The binder covers a patch of the target where helix, strand and loop meet, a surface that mixes charged side chains, nonpolar ones and exposed backbone. The target is a type II toxin-antitoxin system HicA family toxin from Streptomyces, possibly just one domain of it, and the binder is an antibody Fv. Nothing here is measured in a lab: the structures are modelled, and every effect is judged by computation.

Target: MVGRELKPSEHPKKDVRHVLEKWASQGWVVRKEGHWGKLYCPCEGLCTAIPIAGSPQNEGAHARKVDRLASRCPLPPDAPNRSLTGRARD

Starting design: VH: EVQLVESGGGLVQPGGSLRLSCATSGFTLNDAHMSWVRQPPGKALEWLGFILAKLAGSTTEYSASVKGRFSISRDNSQSILYLQMNTLRAEDSATYYCARAKNLRMDYRYWGQGTSVTVSS VL: DIVMTQSPSSLAVSAGEKVTMSCKSSQSLGYGKYAPNYLAWYQQKPGQSPKLLIYWASTRESGVPDRFTGSGSGTDFTLTINGVQAEDLAVYYCKQSFESPTFGGGTKLELK

Predicted starting complex, target first:
């Protein structure tokens, strides 16, 4: 409803908090939306927004899905950890 | 080329209302995170609020100093961002800037030239 | 709101000198050890609109000369100009965006 920023620590599920902290460290932003929130990429052109469940049936599976979807985002050239999280992982 | 041009400033009495416009070009307004920032003469910059891109829900947020009195909207078809200012006070006298952020952390790469608002009886 | 305190309020230096200025926040501007610190520096020359210099504490905006360097983390941040030039006459503002943005009071740079 209200689109305020959410901190990763506000999520009730440990596995989800961990994945949100990972992507927040890459400049991603969580905002309140829908059931709980959405994770937005730091890209200037808005390329990736991932819905985050507040009470997922399987928090580990949800966290892995969030991580997988976020990993597909082409990071902007100025991302602070681009060399560690870039598209070419092997 | 990205351009932002504010207009609509002027003299207004306390308690009055004023609508500022920010004419934009060189980008699709619905795709941008836009803010209004003001600067009283000789003083620091003050963020007033933002409207996020449509893909981020067009979410608005306001500073405590203006919440409830000011509102931000946009008309994408005309490429105009608006600031509606109601219940104006002397401390609202400032140069008002529109700015486009490069990211959701409100890092403002593009700024307009500003428009002056004076609230005085 | 996060309060941003800049010091000094003004300083005067000769061209070619190294300048440092401080920005302190009332709380940490990062989510954790490796997260970006959401601190930006803006330059405002007389009669002009602000110009973004540095964001995420230390990332230079495109087109900004490398004599401008941002550093610091947590609550303590520094803008350094290594070899001040005449065109650097301006007021410099820091801004946090860890939450609803707030600006510091500015540091006015004057040349002797």
């Amino acid at each position: 409803m209200v689109g305020r920023e959410l901190k990763p620590s506000e999520h009730p599920k440990k596995d989800v908090r961990h994945v949100l902290e990972k992507w927040a460290s890459q400049g991603w932003v969580v905002r309140k939306e829908g059931h709980w929130g959405k994770l937005y990429c730091p890209c200037e052109g808005l390329c990736t927004a991932i819905p985050i469940a507040g009470s997922p049936q399987n928090e580990g599976a949800h966290a892995r899905k969030v991580d997988r979807l976020a990993s597909r985002c082409p990071l902007p050239p100025d991302a602070p950890n681009r060399s560690l999280t870039g598209r070419a992982r092997d | 080329e990205v351009q932002l041009v504010e207009s609509g400033g002027g003299l207004v009495q306390p308690g009055g209302s004023l609508r500022l416009s920010c004419a934009t070009s060189g980008f699709t307004l619905n795709d941008a995170h836009m803010s209004w920032v003001r600067q009283p003469p000789g003083k620091a910059l003050e963020w007033l609020g933002f409207i996020l891109a449509k893909l981020a829900g067009s979410t608005t947020e306001y500073s405590a100093s203006v919440k409830g009195r000011f509102s931000i909207s946009r008309d994408n078809s005309q490429s105009i961002l608006y600031l509606q200012m109601n219940t104006l006070r002397a401390e609202d006298s400032a140069t008002y800037y529109c700015a486009r952020a490069k990211n959701l952390r409100m890092d403002y790469r593009y700024w307009g030239q500003g428009t002056s608002v004076t609230v005085s009886s | 709101d996060i309060v941003m305190t800049q010091s000094p309020s003004s300083l005067a230096v000769s061209a070619g000198e190294k300048v440092t200025m401080s920005c302190k926040s009332s709380q940490s501007l990062g989510y954790g050890k490796y997260a970006p610190n959401y601190l930006a520096w803006y330059q405002q020359k007389p009669g002009q609109s602000p110009k973004l210099l540095i964001y995420w504490a230390s990332t230079r905006e495109s087109g900004v000369p490398d004599r401008f360097t941002g550093s610091g983390s947590g609550t303590d941040f520094t803008l350094t100009i290594n070899g001040v030039q005449a065109e650097d006459l301006a007021v410099y503002y820091c801004k946090q965006s860890f939450e609803s943005p707030t600006f510091g009071g500015g540091t006015k740079l004057e040349l002797k």

Numbering runs sequentially along each chain, not by an antibody scheme. Binder residues are marked VH or VL. Each trial mutates the template, meaning the best design so far, and is compared with it.

Q: In CDR-L2, VL T59 has no steady hold on the target, while VL F98 in CDR-L3 rests on target K7. What does VL T59→D / VL F98→L do?

A: The predicted effect is negative, and the binder cannot be placed reliably. Aspartate may be repelled by nearby target D78, or leucine may cover K7 less well.

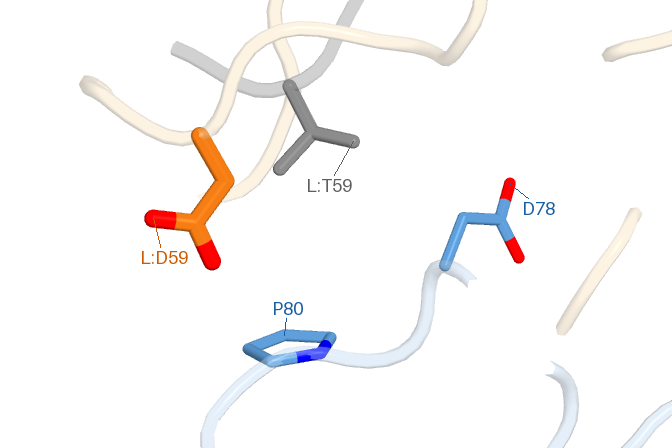
VL T59→D near target D78 and P80, with the old side chain gray, the new one orange and target residues blue. Each close-up shows one of several predicted models, with close polar atoms joined by dashes; some don't hold up in repeat predictions, and the text doesn't count them.

Q: VL Y38, in CDR-L1, hydrogen-bonds to the backbone of target A24. What follows from VL Y38→F?

A: Predicted binding hardly changes, so the template stays. Phenylalanine only grazes A24, and contacts from VL A35 to target S25 and VL W56 to target D78 lapse. The hydroxyl's bond seems dispensable.

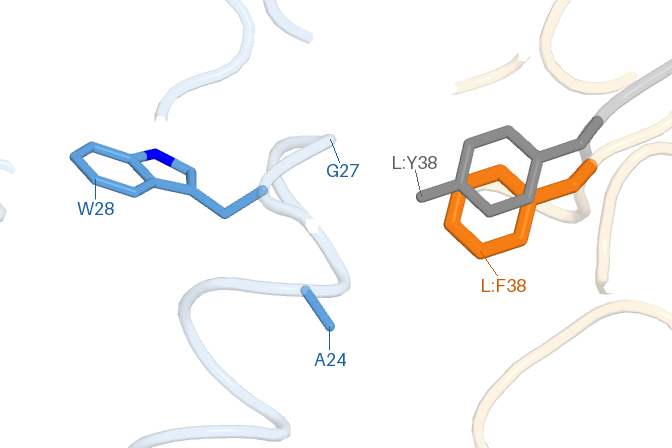
VL Y38→F beside target A24, G27 and W28.

Q: VH A53 in CDR-H2 brushes target L46, and VH L104 in CDR-H3 sits against target V29 and Y40. How does VH A53→W / VH L104→F fare?

A: It brings a large predicted loss, with no trustworthy model of the complex. Both side chains grow, so crowding is plausible at either site.

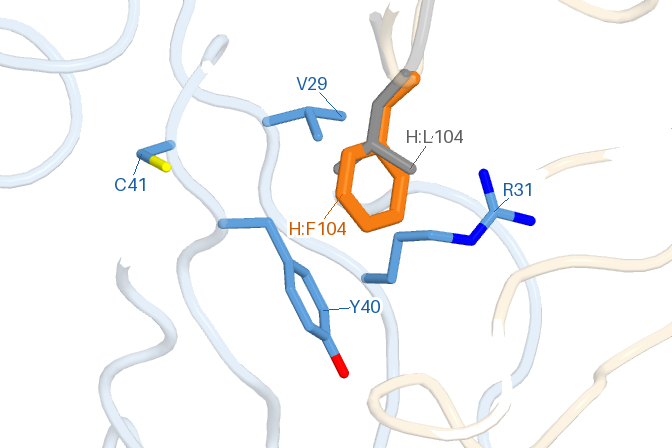
VH L104→F among target V29, R31, Y40 and C41.

Q: VL Y38→I replaces the tyrosine bonded to the target A24 backbone with a branched aliphatic residue. What happens?

A: The predicted effect is neutral, and the mutation is not kept. Isoleucine makes no lasting target contact, and VL A35 leaves target S25. In this template, even the ring appears optional.

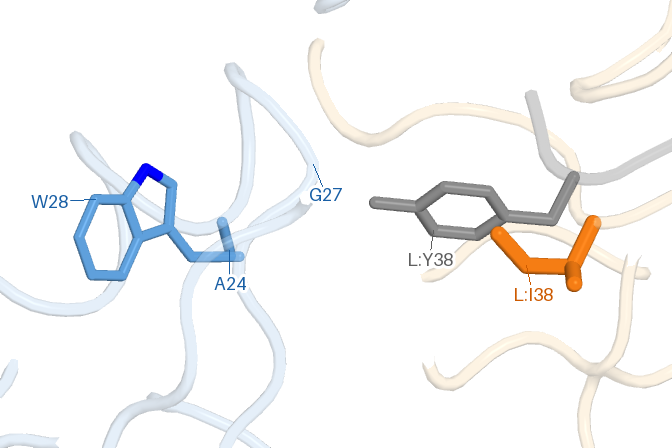
VL Y38→I beside target A24, G27 and W28.

Q: In CDR-L1, VL Y31 hydrogen-bonds to target E5 and lies against K7, P8 and A24, while VL P36 meets target S25 and P80. What about VL Y31→S / VL P36→K?

A: The pair is predicted to destabilize the complex severely, leaving its arrangement uncertain. Serine probably cannot span what tyrosine covers, though the lysine may also fit poorly.

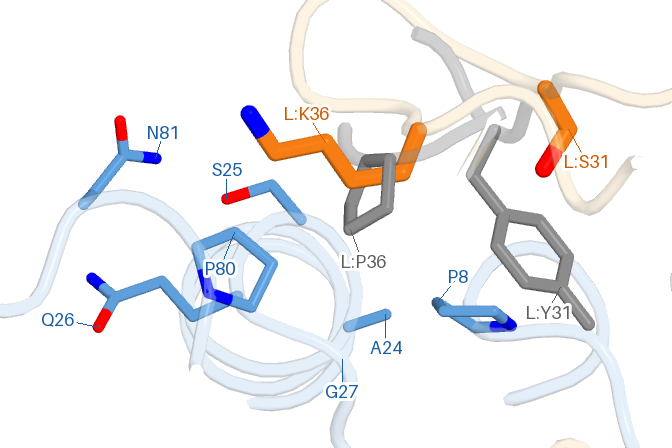
VL Y31→S / VL P36→K with target P8, A24 to G27, P80 and N81.

Q: VH L52 in CDR-H2 leans on target R31, and VL P36 on target S25 and P80. What is the effect of VH L52→E / VL P36→I?

A: This is predicted to diminish binding, and no dependable pose emerges. Glutamate could in principle pair with R31, but it gives up nonpolar packing and adds charge where VH E61 already engages that arginine. The isoleucine's share is unknown.

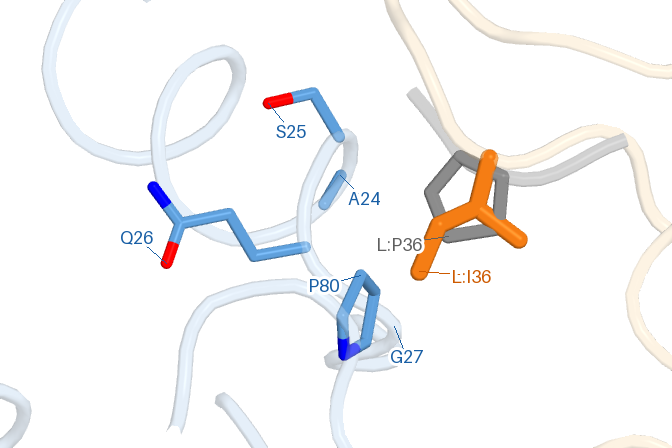
VL P36→I near target A24 to G27 and P80.

Q: VH R105 in CDR-H3 forms a salt bridge with target E5, and VL A35 in CDR-L1 touches target S25. How does VH R105→Y / VL A35→V turn out?

A: The predicted effect is strongly negative, and the binder's position becomes unclear. Tyrosine cannot supply the charge that complements E5, a likely cost, although valine may contribute.

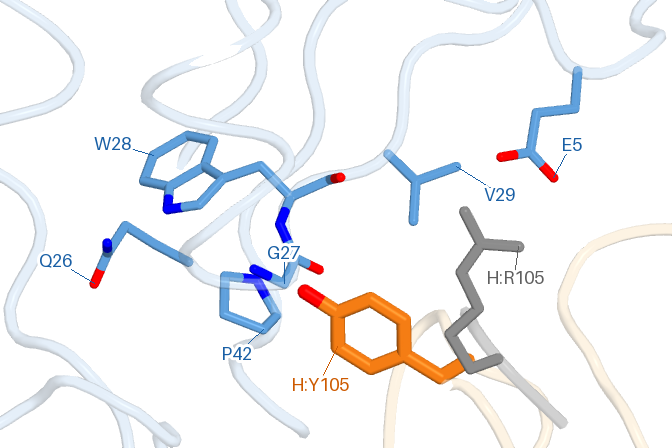
VH R105→Y, overlaid on the template's pose, with target E5, Q26 to V29 and P42.

Q: VH L52→F / VH R105→Q alters the leucine against target R31 and the arginine paired with target E5. What results?

A: A large predicted loss results, without a reliable structure. Glutamine is polar but uncharged, so the missing salt bridge is again a suspect, as is the bulkier ring by R31.

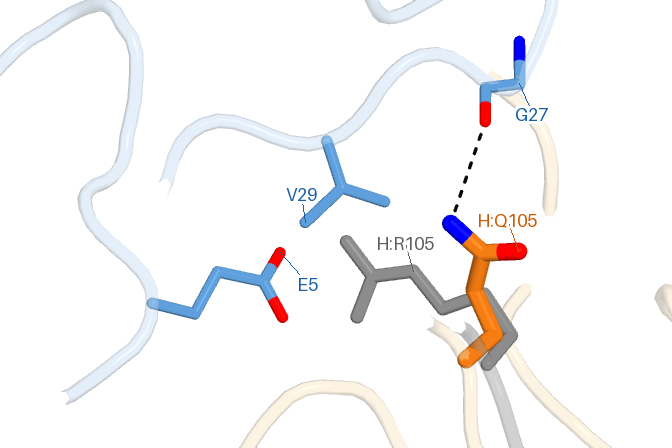
VH R105→Q near target E5, G27 and V29.

Q: VH A56 in CDR-H2 nestles against target Y40, and VL F98 against target K7. What does VH A56→D / VL F98→M do?

A: It is predicted to diminish binding sharply, and the model settles on no convincing pose. Pressing a carboxylate against an aromatic ring may be costly, but losing the phenylalanine could matter too.

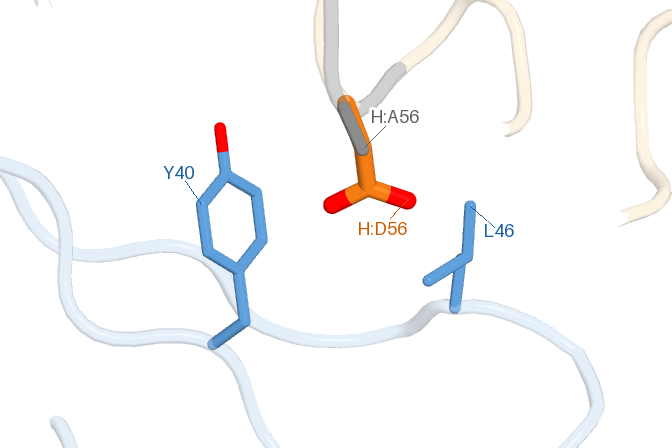
VH A56→D, overlaid on the template's pose, beside target Y40 and L46.

Q: VH F50, in CDR-H2, lies against target R31. What comes of VH F50→W?

A: The predicted effect is negative, with the docking left in doubt. Tryptophan often stacks well with arginine, so the likely trouble is too little room for its larger ring.

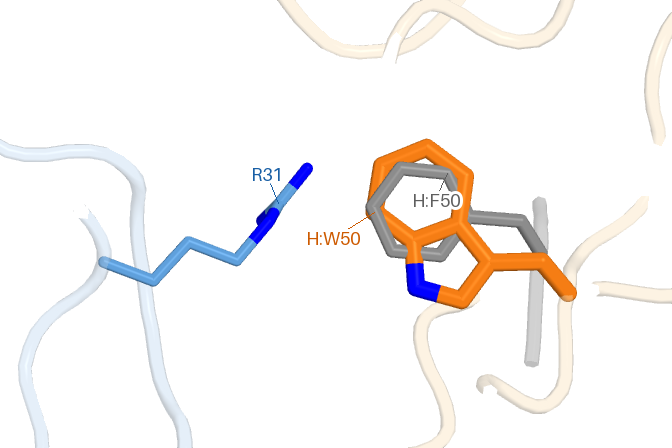
VH F50→W next to target R31.

Q: VH F50→Q / VL T59→L changes the same ring by target R31, along with a threonine that lacks steady target contact. What is the outcome?

A: Predicted binding is about level, and the template stands. Glutamine just reaches R31 and leucine just reaches target D78, while VL W56 trades target D78 and A79 for G27. Unless the mutations offset each other, VH 50 does not need a ring.

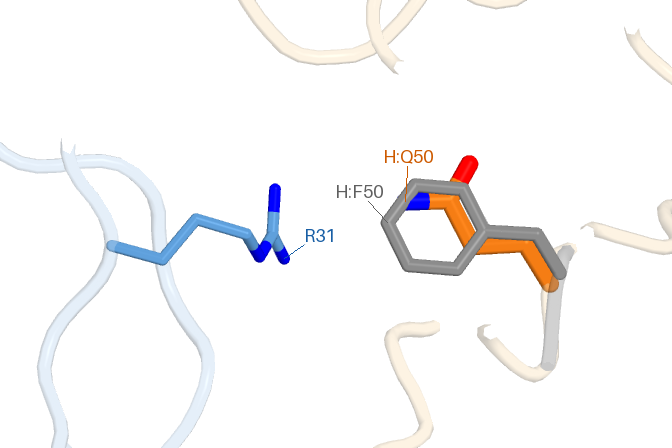
VH F50→Q next to target R31.

Q: VL P36 contacts target S25 and P80. What happens with VL P36→V?

A: There is a large predicted gain, and this becomes the template. Valine keeps both contacts, adds target Q26 and forms a backbone-to-backbone hydrogen bond with S25. VL Y31 reaches S25 and VL Y38 bonds to the target G27 backbone, while VL Y31 and VL F98 release target K7.

Proline has no backbone NH and restricts the loop, so replacing it probably lets CDR-L1 settle onto the end of the target helix. Lysine and isoleucine also have that NH, but their partner mutations or greater size may have masked any benefit.

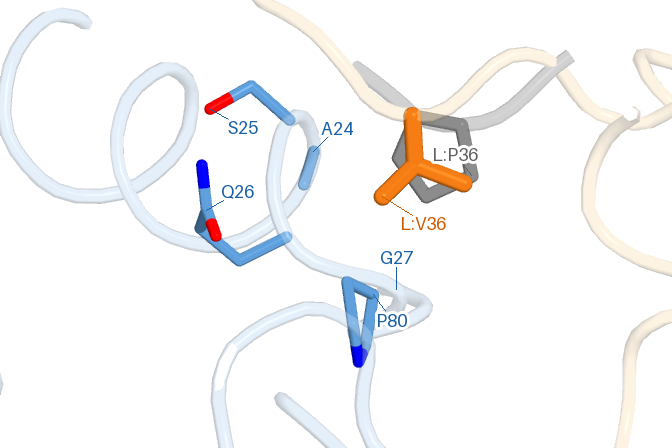
VL P36→V near target A24 to G27 and P80.

Q: In this template, VH R105 pairs with target E5 and also rests on V29. What does VH R105→Q do alone?

A: It is predicted to destabilize the complex greatly. Glutamine hydrogen-bonds to the target G27 backbone instead, and VL Y31 and VL F98 return to target K7. These contacts apparently cannot replace the salt bridge and V29 packing, which fits the earlier losses involving this arginine.

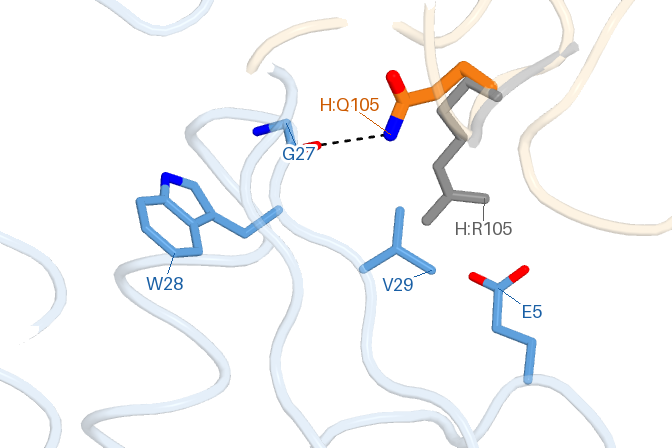
VH R105→Q with target E5, G27, W28 and V29.

Q: VH L55 in CDR-H2 skims target Y40, G45 and L46, while VL N37 in CDR-L1 has no steady target contact. How does VH L55→F / VL N37→G fare?

A: The pair is predicted to boost binding, and both mutations carry forward. Phenylalanine sits firmly on Y40, G45 and L46, as VH H33 and VH L104 let go of L46. VL W56 gains target G27, VL V36 loses Q26, and VL E61 comes near the like-charged target D78. The ring plausibly fills the nonpolar patch better, but glycine, though it makes no steady contact, may help by relaxing its loop.

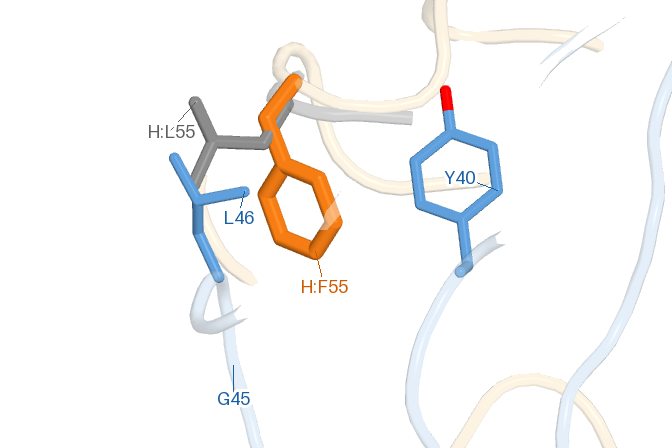
VH L55→F against target Y40, G45 and L46.

Q: VL A35 touches target S25, and VL Y38 now lies on target G27 and bonds to the backbones of A24 and G27. What follows from VL A35→S / VL Y38→F?

A: The predicted effect is positive, making this the template. Serine stays on S25 and phenylalanine on G27, while the tyrosine's hydrogen bonds vanish and VL Y31 leaves S25. These contacts do not explain the gain. VL Y38→F was neutral in an earlier template, but that does not establish serine as the cause.

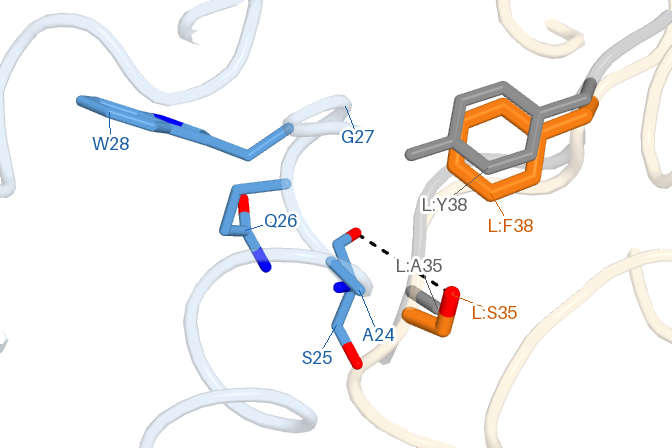
VL A35→S / VL Y38→F along target A24 to W28.

Q: Neither VH Y108 in CDR-H3 nor VL P101 in CDR-L3 steadily contacts the target. What about VH Y108→F / VL P101→I?

A: Little change is predicted, and neither is retained. VL V36 picks up target P80 again, but both new side chains stay off the target, which probably accounts for the flat result.

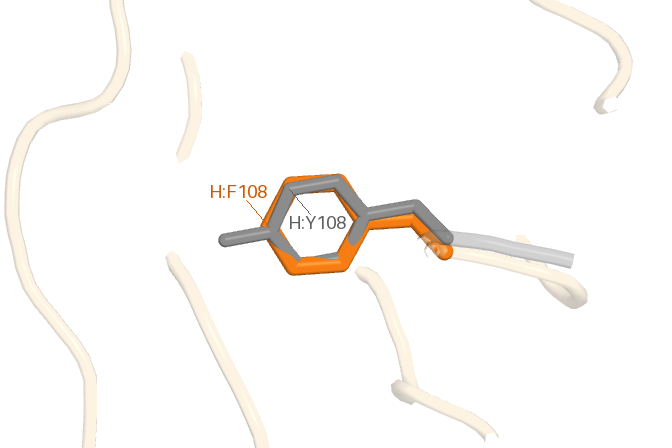
VH Y108→F, with no target residue close enough to draw.

Q: In CDR-H2, VH L52 rests on target R31 and VH G57 grazes target V2. What does VH L52→I / VH G57→A do?

A: Predicted binding holds about steady, so the template is unchanged. Isoleucine keeps the R31 contact, alanine has no lasting one, and VH F55 gains a backbone hydrogen bond to target Y40. A similar aliphatic side chain seems to serve equally well beside R31.

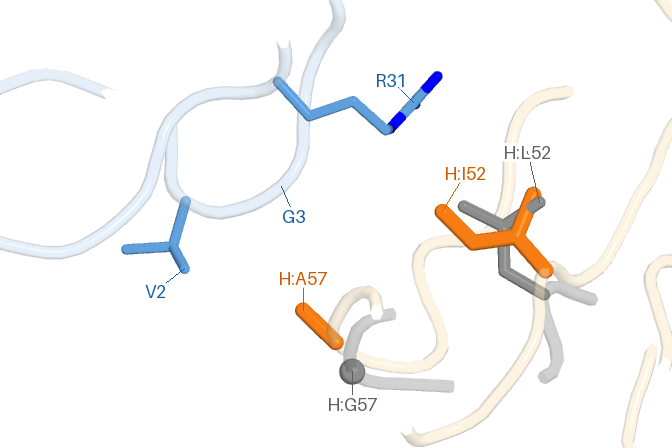
VH L52→I / VH G57→A near target V2, G3 and R31.

Q: VH R100 in CDR-H3 forms a salt bridge with target E44, and VL Y31 lies against target P8 and A24. What is the effect of VH R100→K / VL Y31→K?

A: The predicted loss is large. Neither lysine holds a steady target contact. Lysine keeps arginine's charge but perhaps lacks the reach for E44, and it offers no flat ring to P8 and A24. Either change could be responsible.

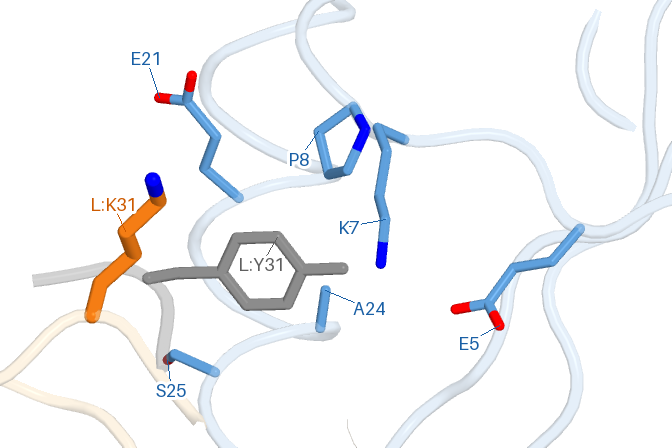
VL Y31→K with target E5, K7, P8, E21, A24 and S25.

The best design overall carries VH L55→F / VL A35→S / VL P36→V / VL N37→G / VL Y38→F. Its predicted gain over the start is large, and its interface is modelled with confidence.

Final design: VH: EVQLVESGGGLVQPGGSLRLSCATSGFTLNDAHMSWVRQPPGKALEWLGFILAKFAGSTTEYSASVKGRFSISRDNSQSILYLQMNTLRAEDSATYYCARAKNLRMDYRYWGQGTSVTVSS VL: DIVMTQSPSSLAVSAGEKVTMSCKSSQSLGYGKYSVGFLAWYQQKPGQSPKLLIYWASTRESGVPDRFTGSGSGTDFTLTINGVQAEDLAVYYCKQSFESPTFGGGTKLELK

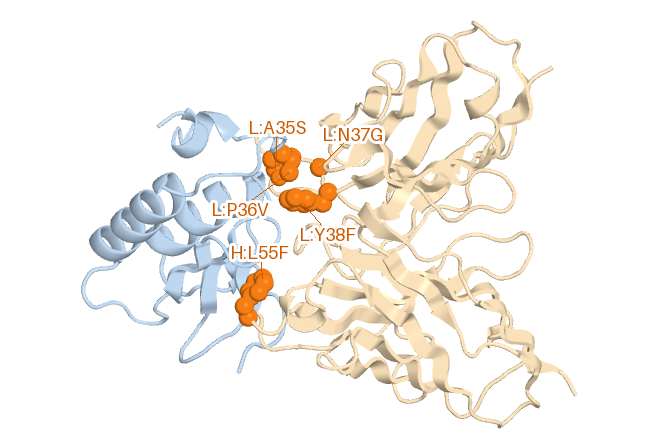
The final complex, with the target pale blue, the binder pale orange and side chains that differ from the start as orange spheres.

The predictions favor a binder that meets the target's acidic residues with positive charge: VH R105 at E5, VH R100 at E44 and VH K102 at D78, with the firmest evidence for VH R105. In the model, VH E61 answers target R31 and VL Y55 hydrogen-bonds to target D78.

They also favor nonpolar cover, with an aromatic VH 55 on target Y40, G45 and L46, leucine at VH 104 on V29 and Y40, and leucine or isoleucine at VH 52 by R31. Along the target helix, they favor valine at VL 36, bonded through its backbone to S25, a small residue at VL 35, and tyrosine at VL 31 over P8 and A24. VL 38 needs no hydroxyl.

The clearest things to avoid are an uncharged VH 105 and tryptophan at VH 50. On weaker evidence from paired mutations, the predictions also discourage acids at VH 52, VH 56 or VL 59, extra bulk at VH 53 or VH 104, and replacing VH R100 or VL Y31.